# Reshaping a minibinder against FlgN

The target is the flagellar biosynthesis protein FlgN from Desulfurobacterium, or possibly one domain of it.

Target sequence: MNVKEELDTLVKLLEEENILLKKGITEPKAADRLLQISKEKRNILAELAKLEAKDLNPFKETIEKIEELNKRNSLLLLNNMDMLEETVKALIPEEYIEVYSKDGKLAQNRSIFGKKV

Starting binder, 79 residues in four helices: SKSYLQKVLEFIANGYSKRIAEYFPGDLGQYYKVLKYAAKALEAKEKYEKGELSEEDFNKAKKELLEVLKKSRELAKQQ

Predicted structure:
Amino acid sequence: MNVKEELDTLVKLLEEENILLKKGITEPKAADRLLQISKEKRNILAELAKLEAKDLNPFKETIEKIEELNKRNSLLLLNNMDMLEETVKALIPEEYIEVYSKDGKLAQNRSIFGKKV
Amino acid sequence: SKSYLQKVLEFIANGYSKRIAEYFPGDLGQYYKVLKYAAKALEAKEKYEKGELSEEDFNKAKKELLEVLKKSRELAKQQ
Repeated sequence: MNVKEELDTLVKLLEEENILLKKGITEPKAADRLLQISKEKRNILAELAKLEAKDLNPFKETIEKIEELNKRNSLLLLNNMDMLEETVKALIPEEYIEVYSKDGKLAQNRSIFGKKV
Repeated sequence: SKSYLQKVLEFIANGYSKRIAEYFPGDLGQYYKVLKYAAKALEAKEKYEKGELSEEDFNKAKKELLEVLKKSRELAKQQ
């Protein structure tokens, strides 16, 4: 395994992910690519998890860049999850009428994906 | 114990798992499937509103989104 090459690939994936996440919920092809990026990142990160600190230390600056990119993308993803929930409720409201109280308040703080209980 | 850099990579691999699990306790890939079908339904809605898509085809796009969402809920319950 070439550690520098794997880390550079991870940077590229995160930069592409950033661009796609900024597009929000507008393009079906973006969702397909985001799924593929997620799989590729997971594979790279699984390989990197096997490394000792001595193998990572020469690449501290790159790993810190990856951390910052991931932090930005994670915030965009959470924001997109909020927007996706509202979009789904608007598109198929009949499916979610049961989760609101008669007062129009959300009687339960449930996501459309089923929160952990 | 793990070094600082090992911890950074581990945190990235978990993908903010606590906060994401509040919305989607299952596989992030299933979230992207729902996103894809929501985007397709929005695209269909816009075309329908412009008179470029039949009501039947718009309803089909909404039904496909509902089926993906139901599958996602079923998978989350298996945990």

The site is broad and mostly helical. It mixes nonpolar target residues, such as Leu56, Ile63, Leu77 and Leu91, with charged ones, such as Glu17 and Lys41, and includes a loop around Phe113. All structures here are predicted, and binding outcomes are computed from them, not measured.

Every change is made in the binder. The starting design is the first running best, and only a variant that improves on the running best is carried forward.

## 1. Positions 22 and 41

This variant has arginine in place of Glu22 and leucine in place of Ala41. Predicted verdict: a gain. Position 41 meets target Leu91 before and after, and leucine may cover it more fully. Position 22 only grazes target Lys115, which gains a hydrogen bond to the binder's Ala21 backbone. The two effects cannot be separated, and both changes are kept.

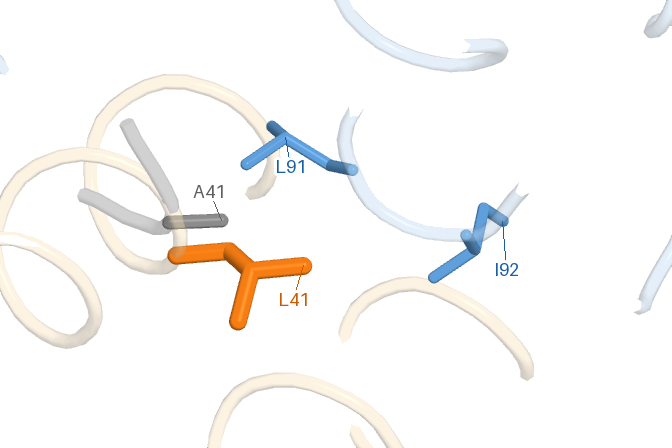
Leucine in place of Ala41 near target Leu91 and Ile92, with the old side chain gray, the new one orange and target residues blue. Dashes in these pictures mark polar contacts in a single prediction; some don't hold up in repeat predictions, and the text doesn't count them.

## 2. Positions 41 and 69

With phenylalanine in place of Leu41 and glutamate in place of Leu69, predicted binding is, in a word, worse. Phe41 still meets target Leu91, but Glu69 gives up leucine's contact with target Phe113. Putting a charge beside that nonpolar ring is a plausible cause.

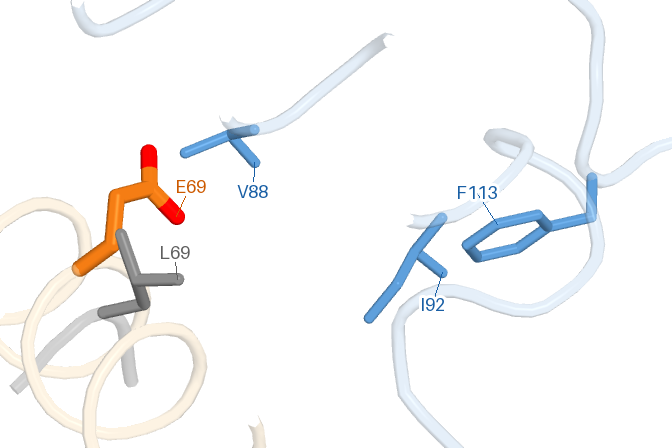
Glutamate in place of Leu69, near target Val88, Ile92 and Phe113.

## 3. Positions 66 and 73

Asparagine in place of Leu66 and isoleucine in place of Arg73 give computed binding about equivalent to the running best. Position 66 trades target Ile92 and Glu95 for Tyr96 and a hydrogen bond to Tyr100. Position 73 also reaches Tyr100, losing its hydrogen bond to the target's Ile112 backbone. These exchanges may cancel out.

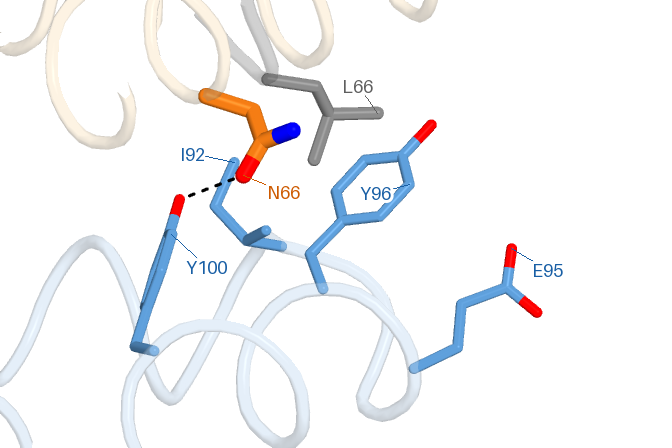
Asparagine in place of Leu66, near target Ile92, Glu95, Tyr96 and Tyr100.

## 4. Positions 6 and 16

With lysine in place of Gln6 and phenylalanine in place of Tyr16, predicted affinity falls sharply. Lys6 preserves the hydrogen bond to the target's Leu51 backbone and adds one to Ala49. Tyr16 hydrogen-bonds to target Glu17 and Lys41 and lies against Asn73, Ser74 and Leu77, whereas phenylalanine merely brushes Asn70 and Ser74. The tyrosine hydroxyl probably anchors the ring in this polar patch.

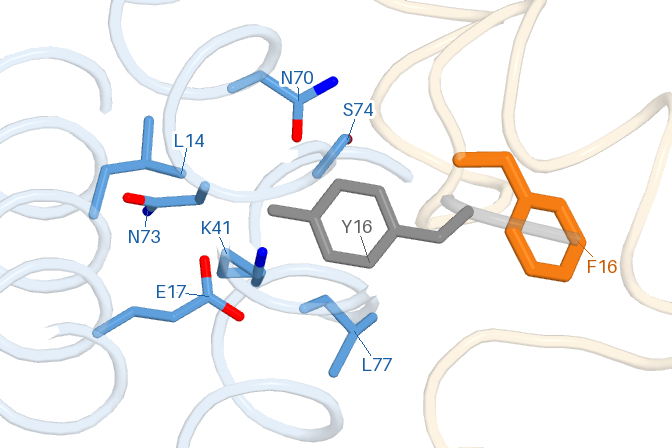
Phenylalanine in place of Tyr16, near target Glu17, Lys41, Asn70 and Ser74.

## 5. Positions 32 and 35

Once it has leucine in place of Tyr32 and phenylalanine in place of Leu35, the binder is predicted to be neither tighter nor weaker. Leu32 retains target Leu34 and Leu35 and adds Ala31. Binder Phe35 loses target Leu84 but gains Gly24 and Ala30. This patch seems to tolerate some redistribution of nonpolar bulk.

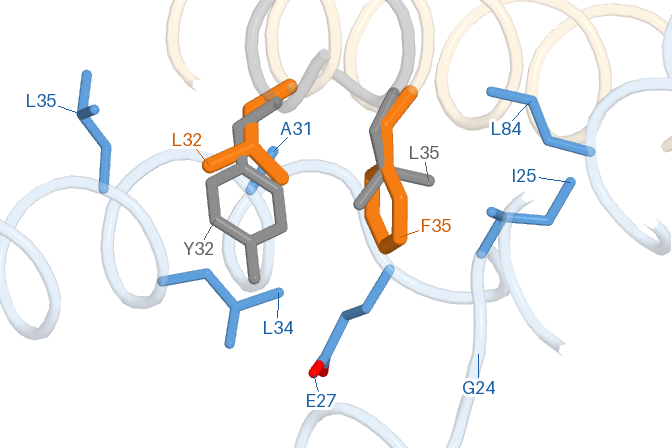
Leucine in place of Tyr32 and phenylalanine in place of Leu35, near target Ile25, Ala31 and Leu34.

## 6. Positions 20 and 32

Phenylalanine in place of Ile20, with leucine in place of Tyr32, seems unfavorable to modelled binding. Both positions keep their partners, and Phe20 adds target Leu78 to Leu77 and Met81. Elsewhere, binder Lys62 loses its salt bridge to target Glu94. Since Leu32 also appears in a neutral variant, the bulkier Phe20 is the likelier cause.

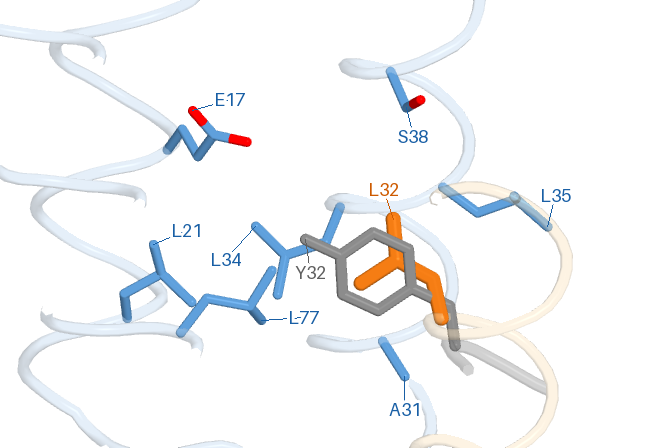
Leucine in place of Tyr32, near target Leu34 and Leu35.

## 7. Positions 8 and 22

Next comes leucine in place of Val8, with glutamate in place of Arg22. Predicted verdict: neutral. Leu8 keeps target Ile63 and Glu67, while Glu22 forms a salt bridge with target Lys116. The binder shifts, however, and its Leu5 leaves target Lys60 and Ile63, perhaps offsetting the new bridge.

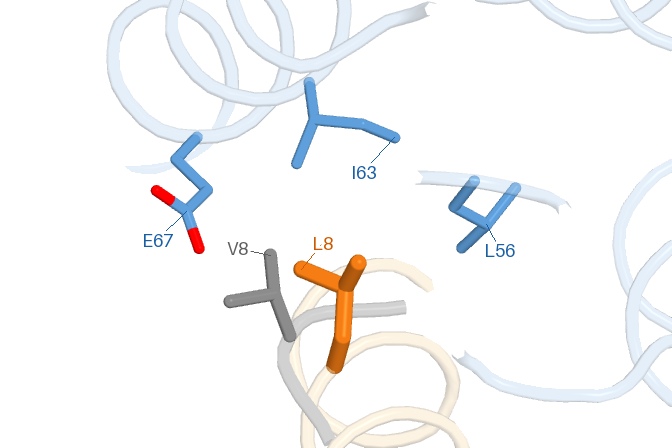
Leucine in place of Val8, near target Leu56, Ile63 and Glu67.

## 8. Positions 12 and 21

For valine in place of Ile12 and glutamate in place of Ala21, the one-word prediction is neutral. The smaller Val12 loses target Glu67 but holds Leu45, Ile66 and Asn70, which may suffice. Position 21 loses its backbone hydrogen bond to target Lys115, while binder Asp27 gains a salt bridge with target Arg42.

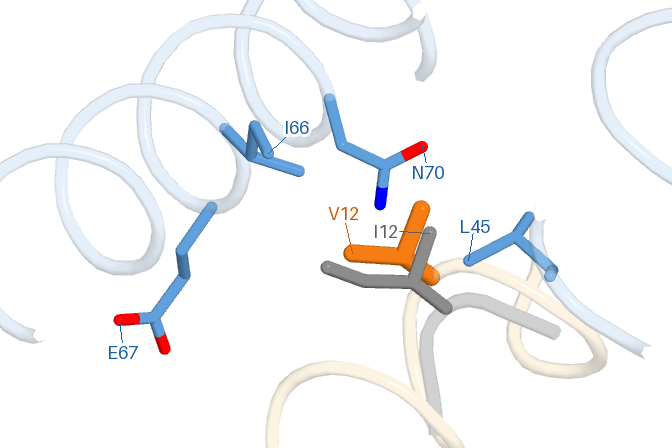
Valine in place of Ile12, near target Leu45, Ile66, Glu67 and Asn70.

## 9. Positions 32 and 76

Against the running best, the variant with phenylalanine in place of Tyr32 and glutamate in place of Ala76 is predicted to bind worse. Phe32 retains target Leu34 and Leu35. Ala76 rests against target Gly114, which glutamate hardly contacts, so a small side chain may suit this loop better.

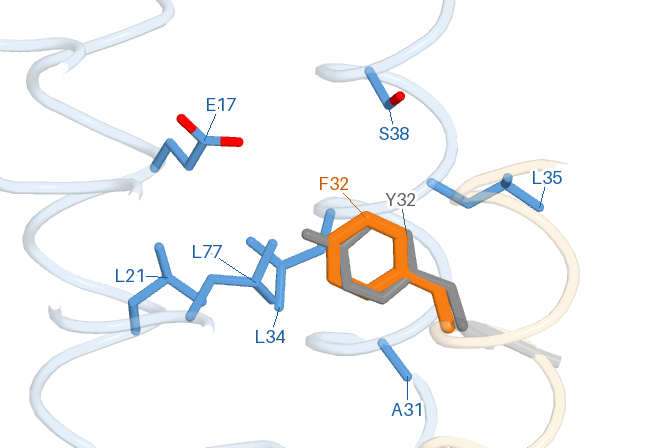
Phenylalanine in place of Tyr32, near target Leu34, Leu35 and Ser38.

## 10. Positions 19 and 65

With serine in place of Arg19 and phenylalanine in place of Leu65, computed affinity drops far below the running best. Serine loses arginine's hydrogen bond to target Ser74 and its contact with Leu78. Phe65 engages target Val88, Ile92 and Ile112 more closely than leucine does, yet binder Tyr16 and Ile20 lose target Leu77 and Met81, respectively. Either change might loosen the grip on that target helix.

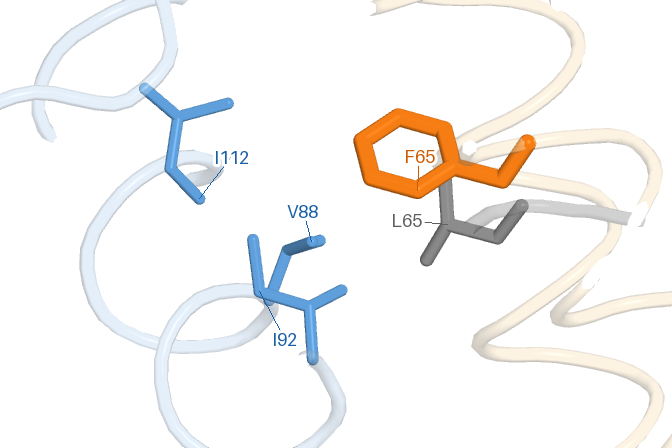
Phenylalanine in place of Leu65, near target Val88, Ile92 and Ile112.

## 11. Positions 12, 19 and 66

Once it has valine in place of Ile12, valine in place of Arg19 and asparagine in place of Leu66, the binder is predicted to be tighter. Val12 gives up target Glu67, Val19 loses Ser74, and Asn66 loses Ile92, so contacts do not explain the gain. Unlike serine, though, Val19 preserves a nonpolar contact with target Leu78. All three changes are kept.

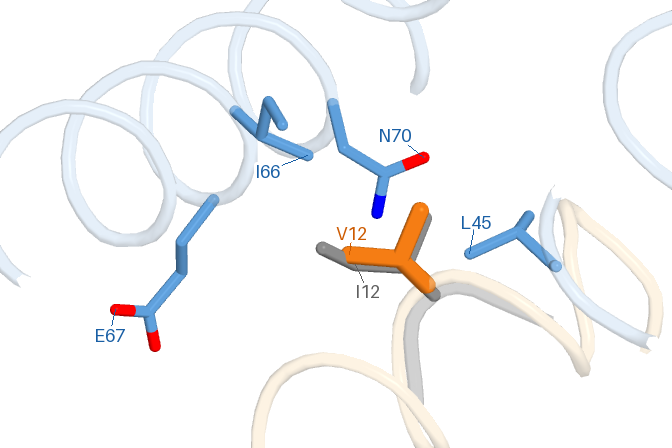
Valine in place of Ile12, beside target Leu45, Ile66, Glu67 and Asn70.

## 12. Positions 3, 5 and 22

Together, valine in place of Ser3, glutamine in place of Leu5 and valine in place of Arg22 seem highly unfavorable to predicted binding. Val3 settles against target Ala53, and position 22 remains peripheral. Gln5 loses target Lys60 and puts a polar amide against Leu56 and Ile63, where shedding water is probably costly.

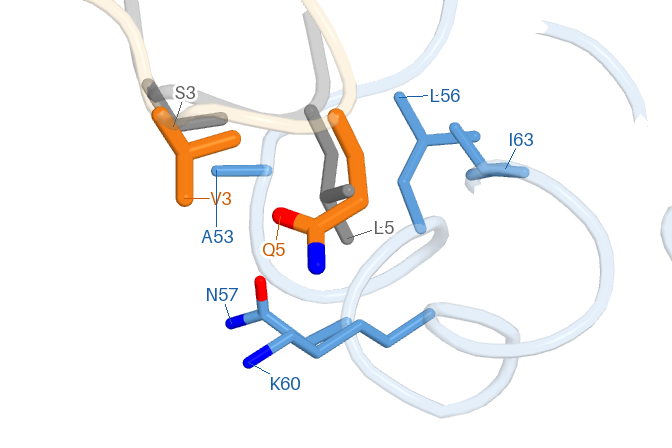
Valine in place of Ser3 and glutamine in place of Leu5, near target Ala53, Leu56 and Ile63.

## 13. Positions 5, 41 and 79

This variant has isoleucine in place of both Leu5 and Leu41, and alanine in place of Gln79. Predicted verdict: a loss. The isoleucines keep the same partners, though their branching may fit less well. Ala79 loses the hydrogen bond to target Lys115, and binder Arg73 loses those to the target's Ile112 and Phe113 backbone, which could loosen that loop.

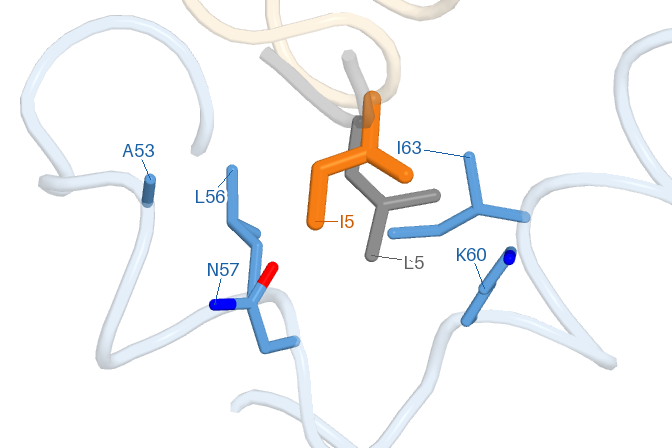
Isoleucine in place of Leu5, near target Leu56, Lys60 and Ile63.

## 14. Positions 20 and 66

With leucine in place of both Ile20 and Asn66, expected binding is, in a word, better. The restored Leu66 regains nonpolar contact with target Ile92. Leu20 withdraws from target Leu77 and only skims Met81, while binder Tyr31 gains hydrogen bonds to target Asn80. Either effect may contribute, and both changes are kept.

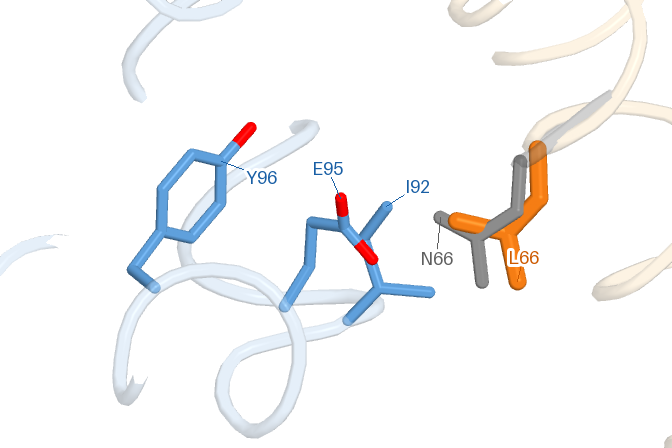
Leucine in place of Asn66, near target Ile92, Glu95 and Tyr96.

## 15. Positions 5 and 31

Compared with the running best, proline in place of Leu5 and lysine in place of Tyr31 give worse computed binding. Proline loses target Lys60 and may disturb the binder's first helix. Lysine forfeits the ring's contacts with target Leu77, Met81 and Leu84, along with hydrogen bonds to Asn80 and the Met81 backbone. A flexible, charged chain probably suits that surface poorly.

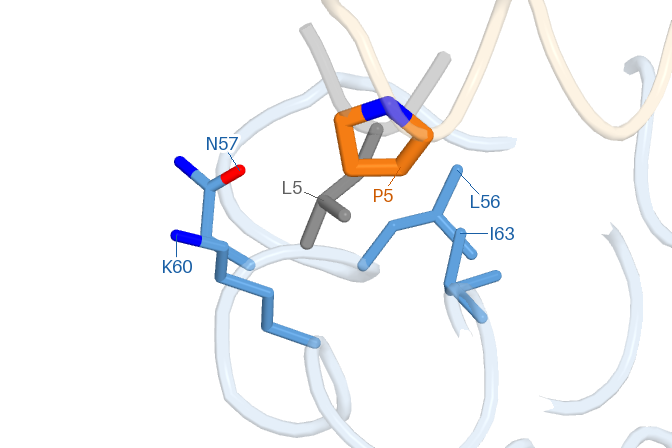
Proline in place of Leu5, near target Leu56, Lys60 and Ile63.

## 16. Positions 21, 41 and 42

With valine in place of Ala21, asparagine in place of Leu41 and isoleucine in place of Leu42, predicted affinity decreases. Val21 keeps its backbone hydrogen bond to target Lys115, and Ile42 adds target Ile25 and Thr87. However, Asn41 sets a polar group against target Leu91, and binder Tyr31 loses its bonds to target Asn80. Either could outweigh the additions.

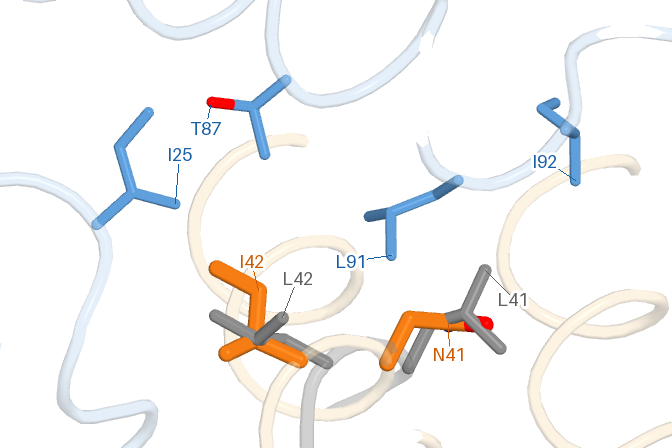
Asparagine in place of Leu41 and isoleucine in place of Leu42, near target Ile25, Thr87 and Leu91.

## What the predictions favor

The overall best is variant 14, predicted to bind far better than the start. It differs by Val12, Val19, Leu20, Arg22 and Leu41.

Final sequence: SKSYLQKVLEFVANGYSKVLARYFPGDLGQYYKVLKYAAKLLEAKEKYEKGELSEEDFNKAKKELLEVLKKSRELAKQQ

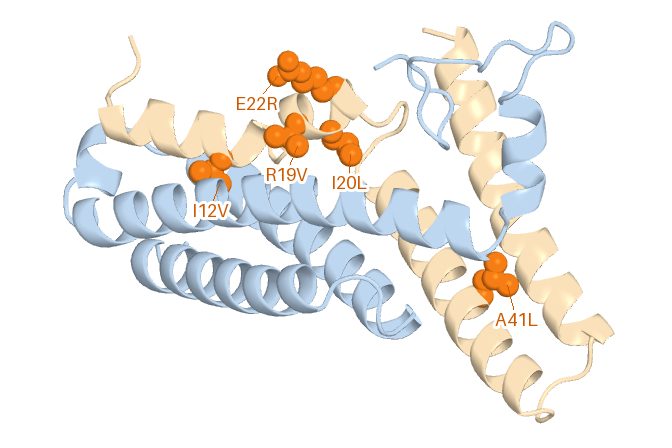
The final complex, with the target pale blue, the binder pale orange and side chains that differ from the start as orange spheres.

Because the changes come in groups, preferences at single positions are inferences. The predictions favor tyrosines at binder positions 16 and 31, each combining ring contacts with hydrogen bonds: the first to target Glu17 and Lys41, the second to Asn80 and the Met81 backbone.

Around these, they favor aliphatic binder residues on nonpolar target patches: Leu5 on Leu56 and Ile63, Val12 on Leu45 and Ile66, Val19 on Leu78, Leu41 on Leu91, and Leu69 on Phe113. Binder position 66 appears more tolerant.

They disfavor replacing either tyrosine, polar side chains at binder positions 5, 41 and 69, serine at 19, glutamate at 76, and phenylalanine at 20 or 65, even where the larger ring adds contacts.